Comparing Minibinder Mutants Against a Toxin

The target was a toxin with this sequence: MVQCKFTNSAKRDLEDITDYTLKHWGRQQTIKYLDEIHNKAMALSLNPNIGTLRNDIYPTLLSFPTKKHILYYLKQEYGIIIVRVLHKHMYYKLHNFPNLNNLK

The starting design was an 86-residue minibinder: MSEDSQELAIAILRLFLILLPSADLPEKEKAALRAQANRMIKKAENGELTVEELAGFVQALKDAGQEPFSKMMKHILDGVIEDMNQ

Folding the sequences together gives this model.
């Protein structure tokens, strides 16, 4: 069975997204957006190659957009690990990511 | 709890279930948390999830070191209390 895992950094990104959307968009928009993130995470775990390769940041790193954020992830034997969930339309470099060499 | 709070609890519990395999916890603890989350989702789908069940789950997540999720679930709990005061 394929799995979708999240790094501690990605988990904190999700907390920040939830806090922000509850405060500024309210519960209904938060529910809708969390469902989008959930559905896309499941889709990526089943078909990881639909993302965009970001070798400019880290070899084999993949990205896939949500409405306001980008899911950054790596392929794993079990499925994928999501390493950050970062706001769209910003430039990110390797120092914005956790240590990607020790992911489980 | 309001219907909106039940729906938000479901969404957050589903995200927790996706994240749970990556938790640094013994498999028996993961199985227990998975079962509890699934029971809560079922109750919330029927509009039956209670404030007491949310508070207990938040505490279980804190005890298990799952603070990002316990904090997210606490936001639901705080919103429920706020709704009850209106």

Every statement about binding here rests on prediction, with structures and outcomes alike computed rather than measured.

In the isoleucine 18 to serine mutant, predicted recognition of the target was about equal to that of the starting design, which remained the incumbent, or best design so far. From the binder's first helix, Ile18 had rested against target Cys4, Phe6, His38 and Met42. Serine reached only His38 but hydrogen-bonded to it, perhaps offsetting the lost nonpolar contact.

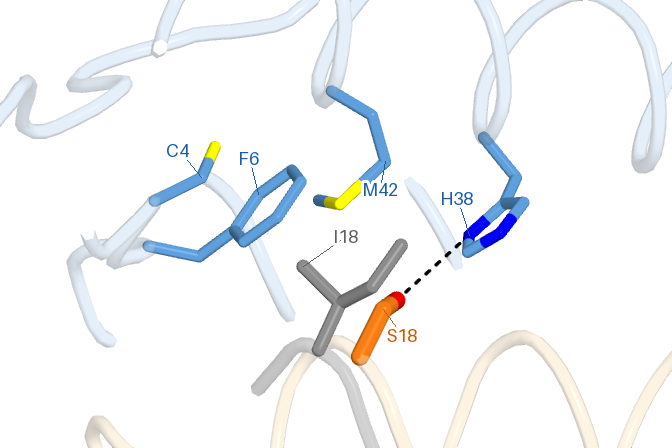
Isoleucine 18 to serine, with the old side chain gray, the new one orange, and target Cys4, Phe6, His38 and Met42 blue. The close-ups each come from a single predicted structure, whose polar contacts are dashed; a bond that most other predictions lack is treated as absent in the text.

The leucine 8 to lysine mutant was expected to bind less avidly than the incumbent. Leu8, in the first helix, had nestled against target Arg27, Thr30 and Ile31. The mutant could not be placed reliably, but a positive charge probably suited neither the nonpolar Ile31 nor the similarly charged Arg27.

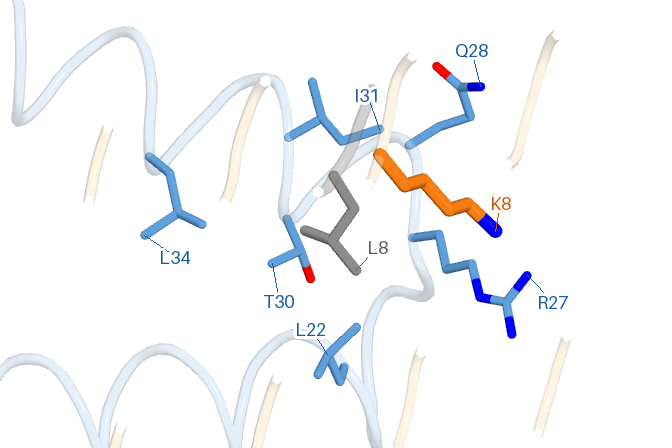
Leucine 8 to lysine, overlaid on the earlier pose beside target Arg27, Thr30 and Ile31.

Set against the incumbent, aspartate 4 to arginine was predicted to underperform. Near the start of the first helix, Asp4 had touched target Arg27 and hydrogen-bonded to target Gln28. No dependable pose emerged for the mutant, so repulsion between the arginines was only a plausible explanation.

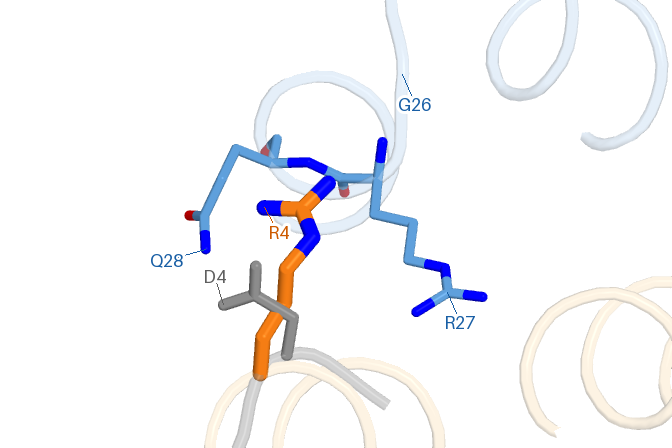
Aspartate 4 to arginine, overlaid on the earlier pose beside target Gly26, Arg27 and Gln28.

The computed effect of proline 68 to alanine on binding was an improvement, and this mutant became the incumbent. At this position in the fourth helix, both residues touched target Lys11. Elsewhere, binder Asp4 gained packing against target Gln28 and binder Met72 against target Leu14, while binder Lys71 lost its salt bridge to target Glu15. Alanine generally suits a helix better than the rigid proline does, and may have let this one settle more favorably.

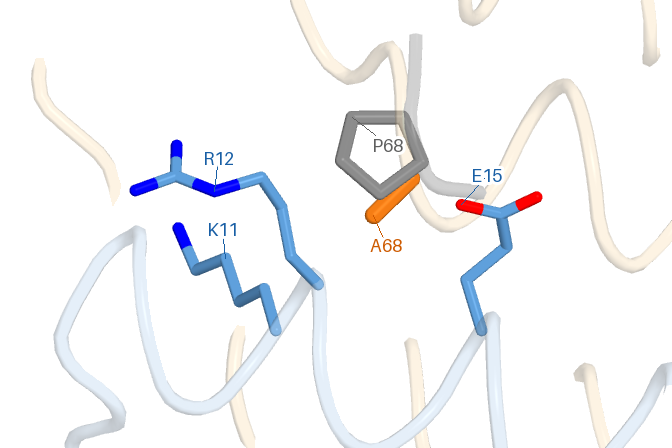
Proline 68 to alanine, with target Lys11, Arg12 and Glu15.

The prediction for glutamine 66 to methionine was that it greatly weakened binding relative to the new incumbent. Gln66, in a binder loop, had only grazed target Lys11, and the mutant's placement was uncertain. So slight a contact did not explain so large a loss.

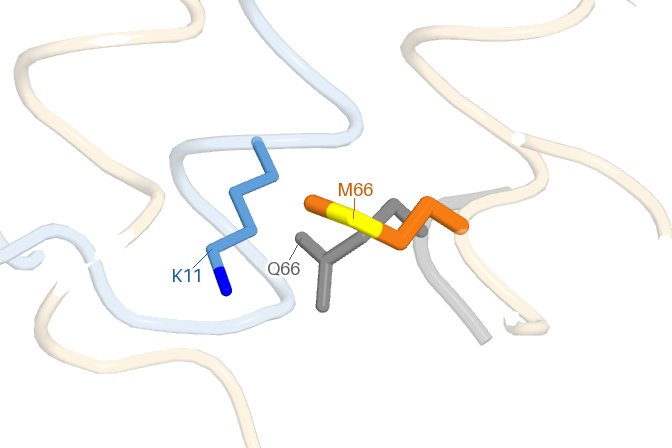
Glutamine 66 to methionine, with target Lys11.

In the leucine 15 to asparagine mutant, modelled recognition was far poorer than in the incumbent. Leu15, in the first helix, had lain against target Leu34 and His38. The mutant gave no trustworthy pose. Burying a polar amide costs it its bonds to water, which may have made asparagine a poor substitute here.

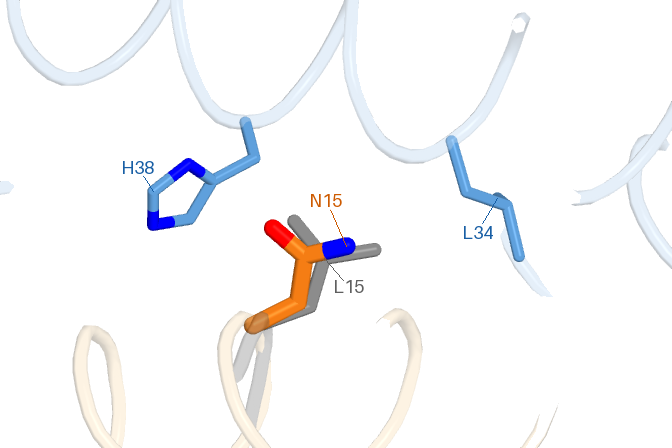
Leucine 15 to asparagine, overlaid on the earlier pose beside target Leu34 and His38.

The arginine 14 to methionine mutant was expected to bind far less avidly than the incumbent. Arg14, also in the first helix, had leaned on target His38, whereas the mutant could not be positioned with confidence. Methionine is long and flexible too, which suggested that arginine's charged, hydrogen-bonding tip mattered.

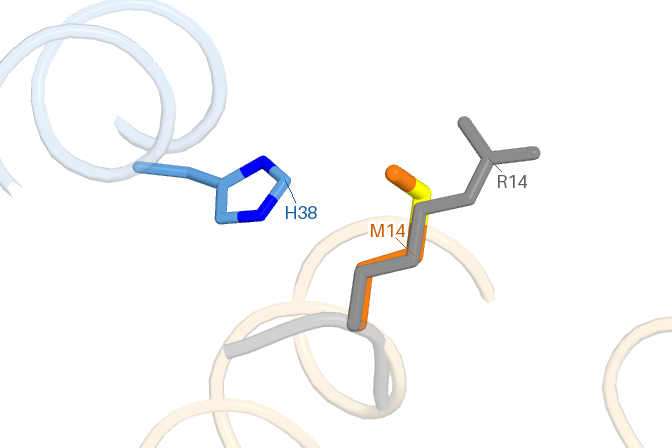
Arginine 14 to methionine, with target His38.

Aspartate 4 to asparagine fell far short of the incumbent in predicted binding. Binder Asp4 had packed against target Arg27 and Gln28, hydrogen-bonding to the latter, and the mutant had no reliable pose. Because asparagine keeps aspartate's shape but not its charge, attraction to Arg27 seemed the likely missing ingredient.

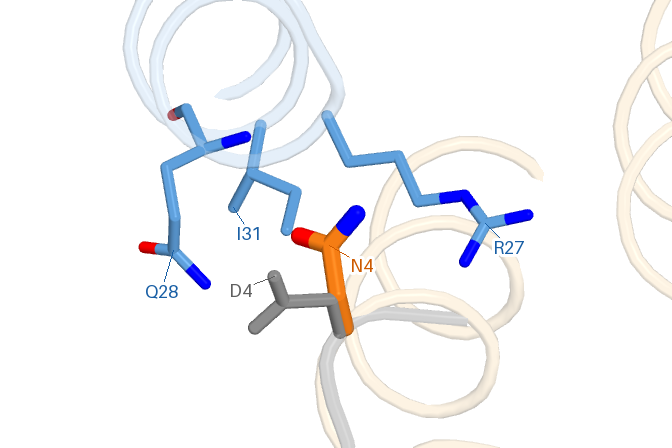
Aspartate 4 to asparagine, overlaid on the earlier pose beside target Arg27, Gln28 and Ile31.

The predicted effect of leucine 19 to threonine on binding was a large improvement, and the mutation joined Ala68 in a new incumbent. From the first helix, Leu19 had contacted target Lys5, Phe6 and Lys11, while threonine touched only Phe6. Binder Ile18 gained contact with that same ring, and binder Ile12 lost contact with target Leu34. The smaller side chain may have eased crowding near Phe6, though the contacts alone did not account for the size of the gain.

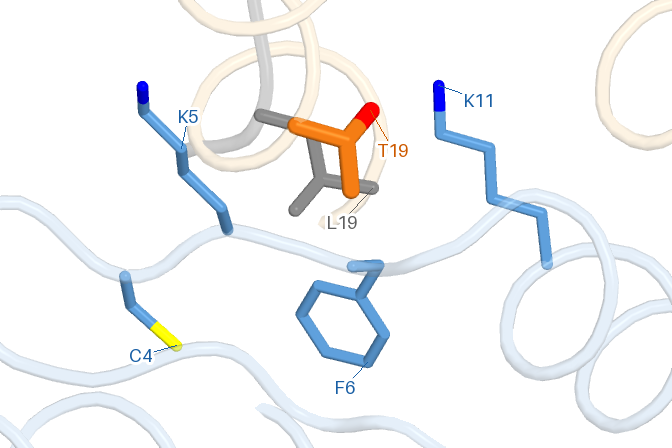
Leucine 19 to threonine, with target Cys4, Lys5, Phe6 and Lys11.

The expectation for aspartate 4 to glutamate was that it left binding about unchanged, so the incumbent stayed. Glutamate preserved the packing against target Arg27 and Gln28 and the hydrogen bond to Gln28, and added a salt bridge to Arg27. Together with the arginine and asparagine mutants, this suggested that negative charge mattered more here than length.

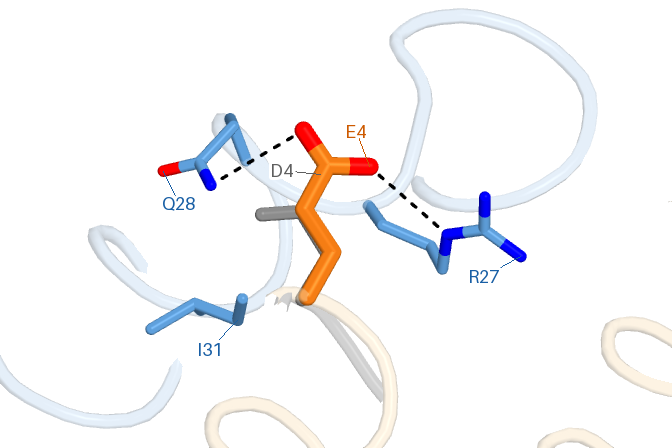
Aspartate 4 to glutamate, with target Arg27, Gln28 and Ile31.

In the serine 22 to tyrosine mutant, predicted recognition was far poorer than in the incumbent. Ser22, in the first helix, had touched Lys5 on a target strand. Tyrosine kept that contact and added packing and a hydrogen bond with target Gln3. These additions did not explain the loss, although the bulky ring may have been hard to accommodate against the strand.

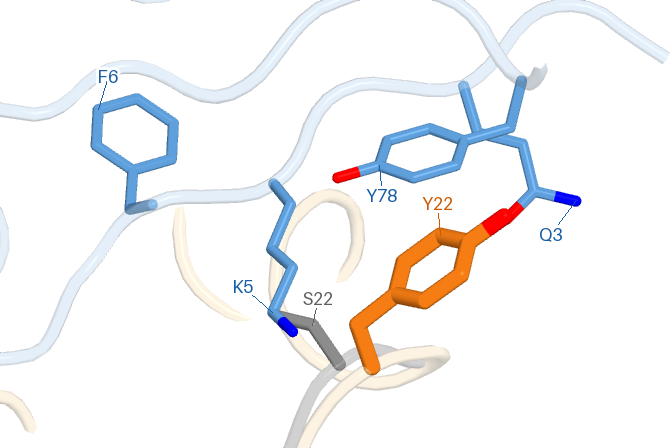
Serine 22 to tyrosine, with target Gln3, Lys5, Phe6 and Tyr78.

The phenylalanine 69 to methionine mutant was expected to bind much as the incumbent did, and was not carried forward. Both side chains reached from the fourth helix to target Lys11, so either nonpolar group apparently served. New contacts elsewhere, including a hydrogen bond from binder Ser22 to the backbone of target Phe6, brought no clear advantage.

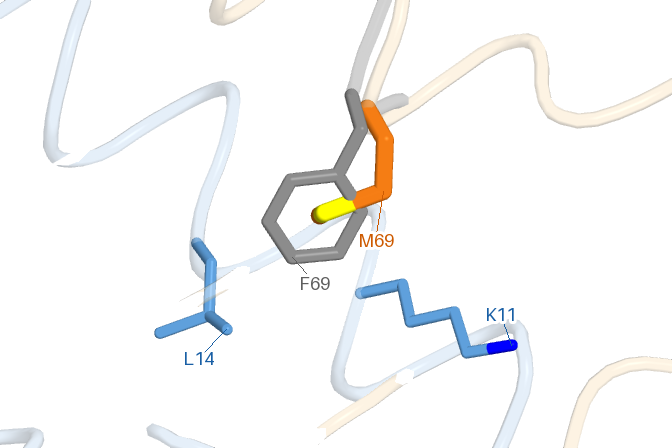
Phenylalanine 69 to methionine, with target Lys11 and Leu14.

Compared with the incumbent, leucine 15 to tyrosine was predicted to underperform by a wide margin. Tyrosine retained leucine's contacts with target Leu34 and His38, hydrogen-bonded to their backbone, and also reached target Phe6, Leu14 and Ile37. Meanwhile binder His75 lost its hydrogen bond to target Glu15. Since asparagine had also fared badly, the site seemed to prefer a moderately sized, wholly nonpolar side chain.

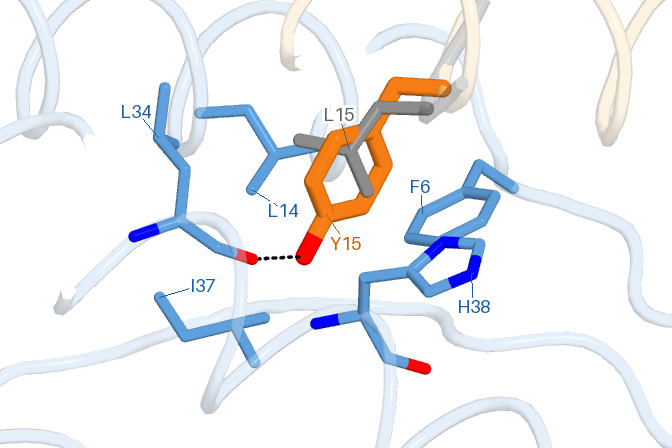
Leucine 15 to tyrosine, with target Phe6, Leu14, Leu34, Ile37 and His38.

The modelled effect of arginine 14 to tyrosine on binding was a large reduction. In this incumbent, binder Arg14 formed a salt bridge with target Asp35 and hydrogen bonds with target His38 and Asn39, besides packing against His38. Tyrosine kept only the packing. Like methionine, it presumably could not stand in for arginine's charged tip.

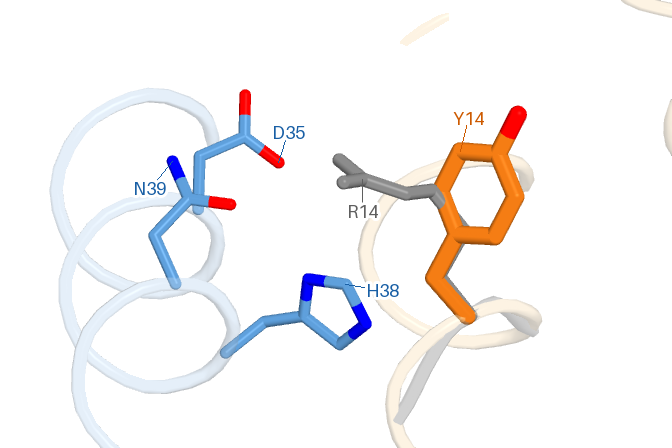
Arginine 14 to tyrosine, with target Asp35, His38 and Asn39.

The prediction for alanine 11 to phenylalanine was much weaker binding than the incumbent's. Ala11, in the first helix, had sat against target Leu34. The mutant adopted a different pose, with its new ring against target Phe6, Lys11 and Leu14. The original arrangement probably had no room for so large a group.

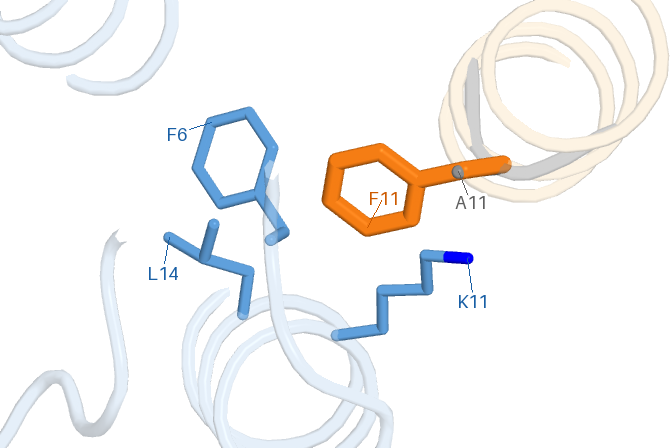
Alanine 11 to phenylalanine, with the old binder overlaid on the new pose beside target Phe6, Lys11 and Leu14.

In the methionine 72 to arginine mutant, computed recognition was far poorer than in the incumbent. From the fourth helix, Met72 had covered target Leu14, Glu15 and Thr18. Of these, arginine kept only Glu15, and it formed a salt bridge with target Asp19. Binder Asp4, Leu8 and Arg14 also lost contacts. The new charge pair apparently could not repay the lost packing.

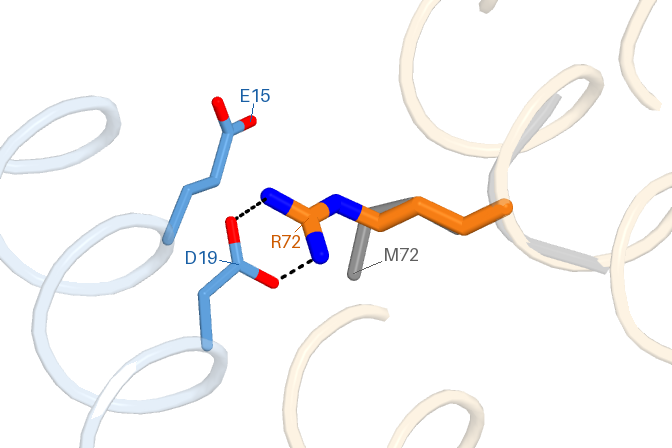
Methionine 72 to arginine, with the old binder overlaid on the new pose beside target Glu15 and Asp19.

The leucine 15 to arginine mutant was expected to bind far less avidly than the incumbent. Where leucine had fitted against target Leu34 and His38, arginine yielded no convincing arrangement. A long, charged side chain likely conflicted with the same nonpolar preference that asparagine and tyrosine had suggested.

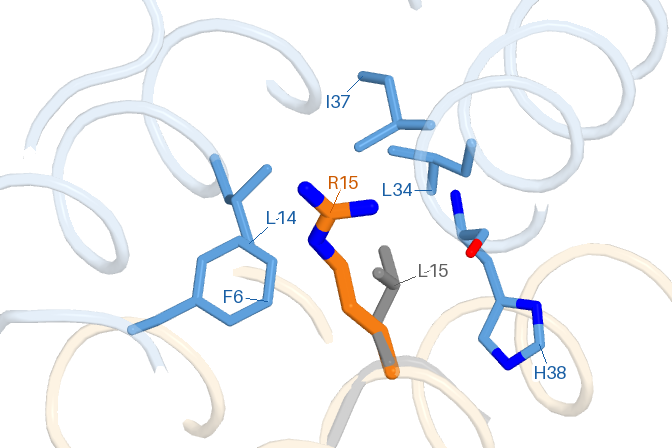
Leucine 15 to arginine, overlaid on the earlier pose beside target Phe6, Leu14, Leu34, Ile37 and His38.

The best design overall carried proline 68 to alanine and leucine 19 to threonine, and was predicted to bind far better than the start, with a confidently modelled interface.

Its sequence was: MSEDSQELAIAILRLFLITLPSADLPEKEKAALRAQANRMIKKAENGELTVEELAGFVQALKDAGQEAFSKMMKHILDGVIEDMNQ

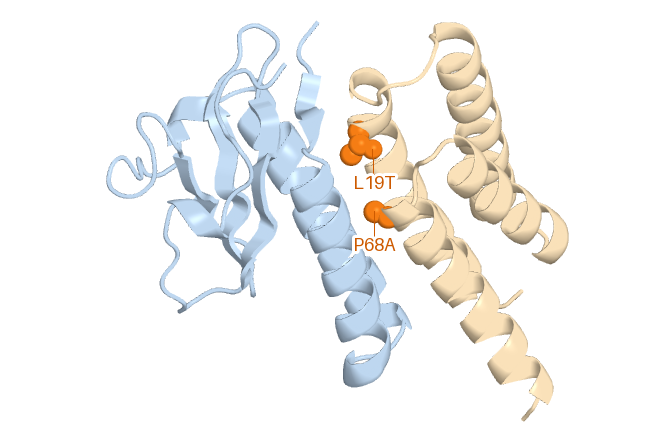
The final complex, with the target pale blue, the binder pale orange, and the changed side chains, Thr19 and Ala68, as orange spheres.

The predictions favored a binder that met this toxin with its first and fourth helices. Nonpolar contact came from binder Leu8 against target Ile31 and its neighbors, a small Ala11 and a medium-sized Leu15 against target Leu34, and binder Met72 against target Leu14 and Thr18. Around these, they favored complementary charge: an acidic residue at binder position 4 near target Arg27, and arginine at position 14 near target Asp35. Threonine was preferred to leucine at binder position 19 and alanine to proline at 68, while position 18 tolerated serine and 69 tolerated methionine.

The predictions disfavored large rings at binder positions 11, 15 and 22, positive charge at 4, 8, 15 and 72, a polar amide at 15, loss of charge at 4 or 14, and methionine in place of the loop's Gln66. Added contacts alone were a poor guide, and a side chain's size and charge appeared to matter more.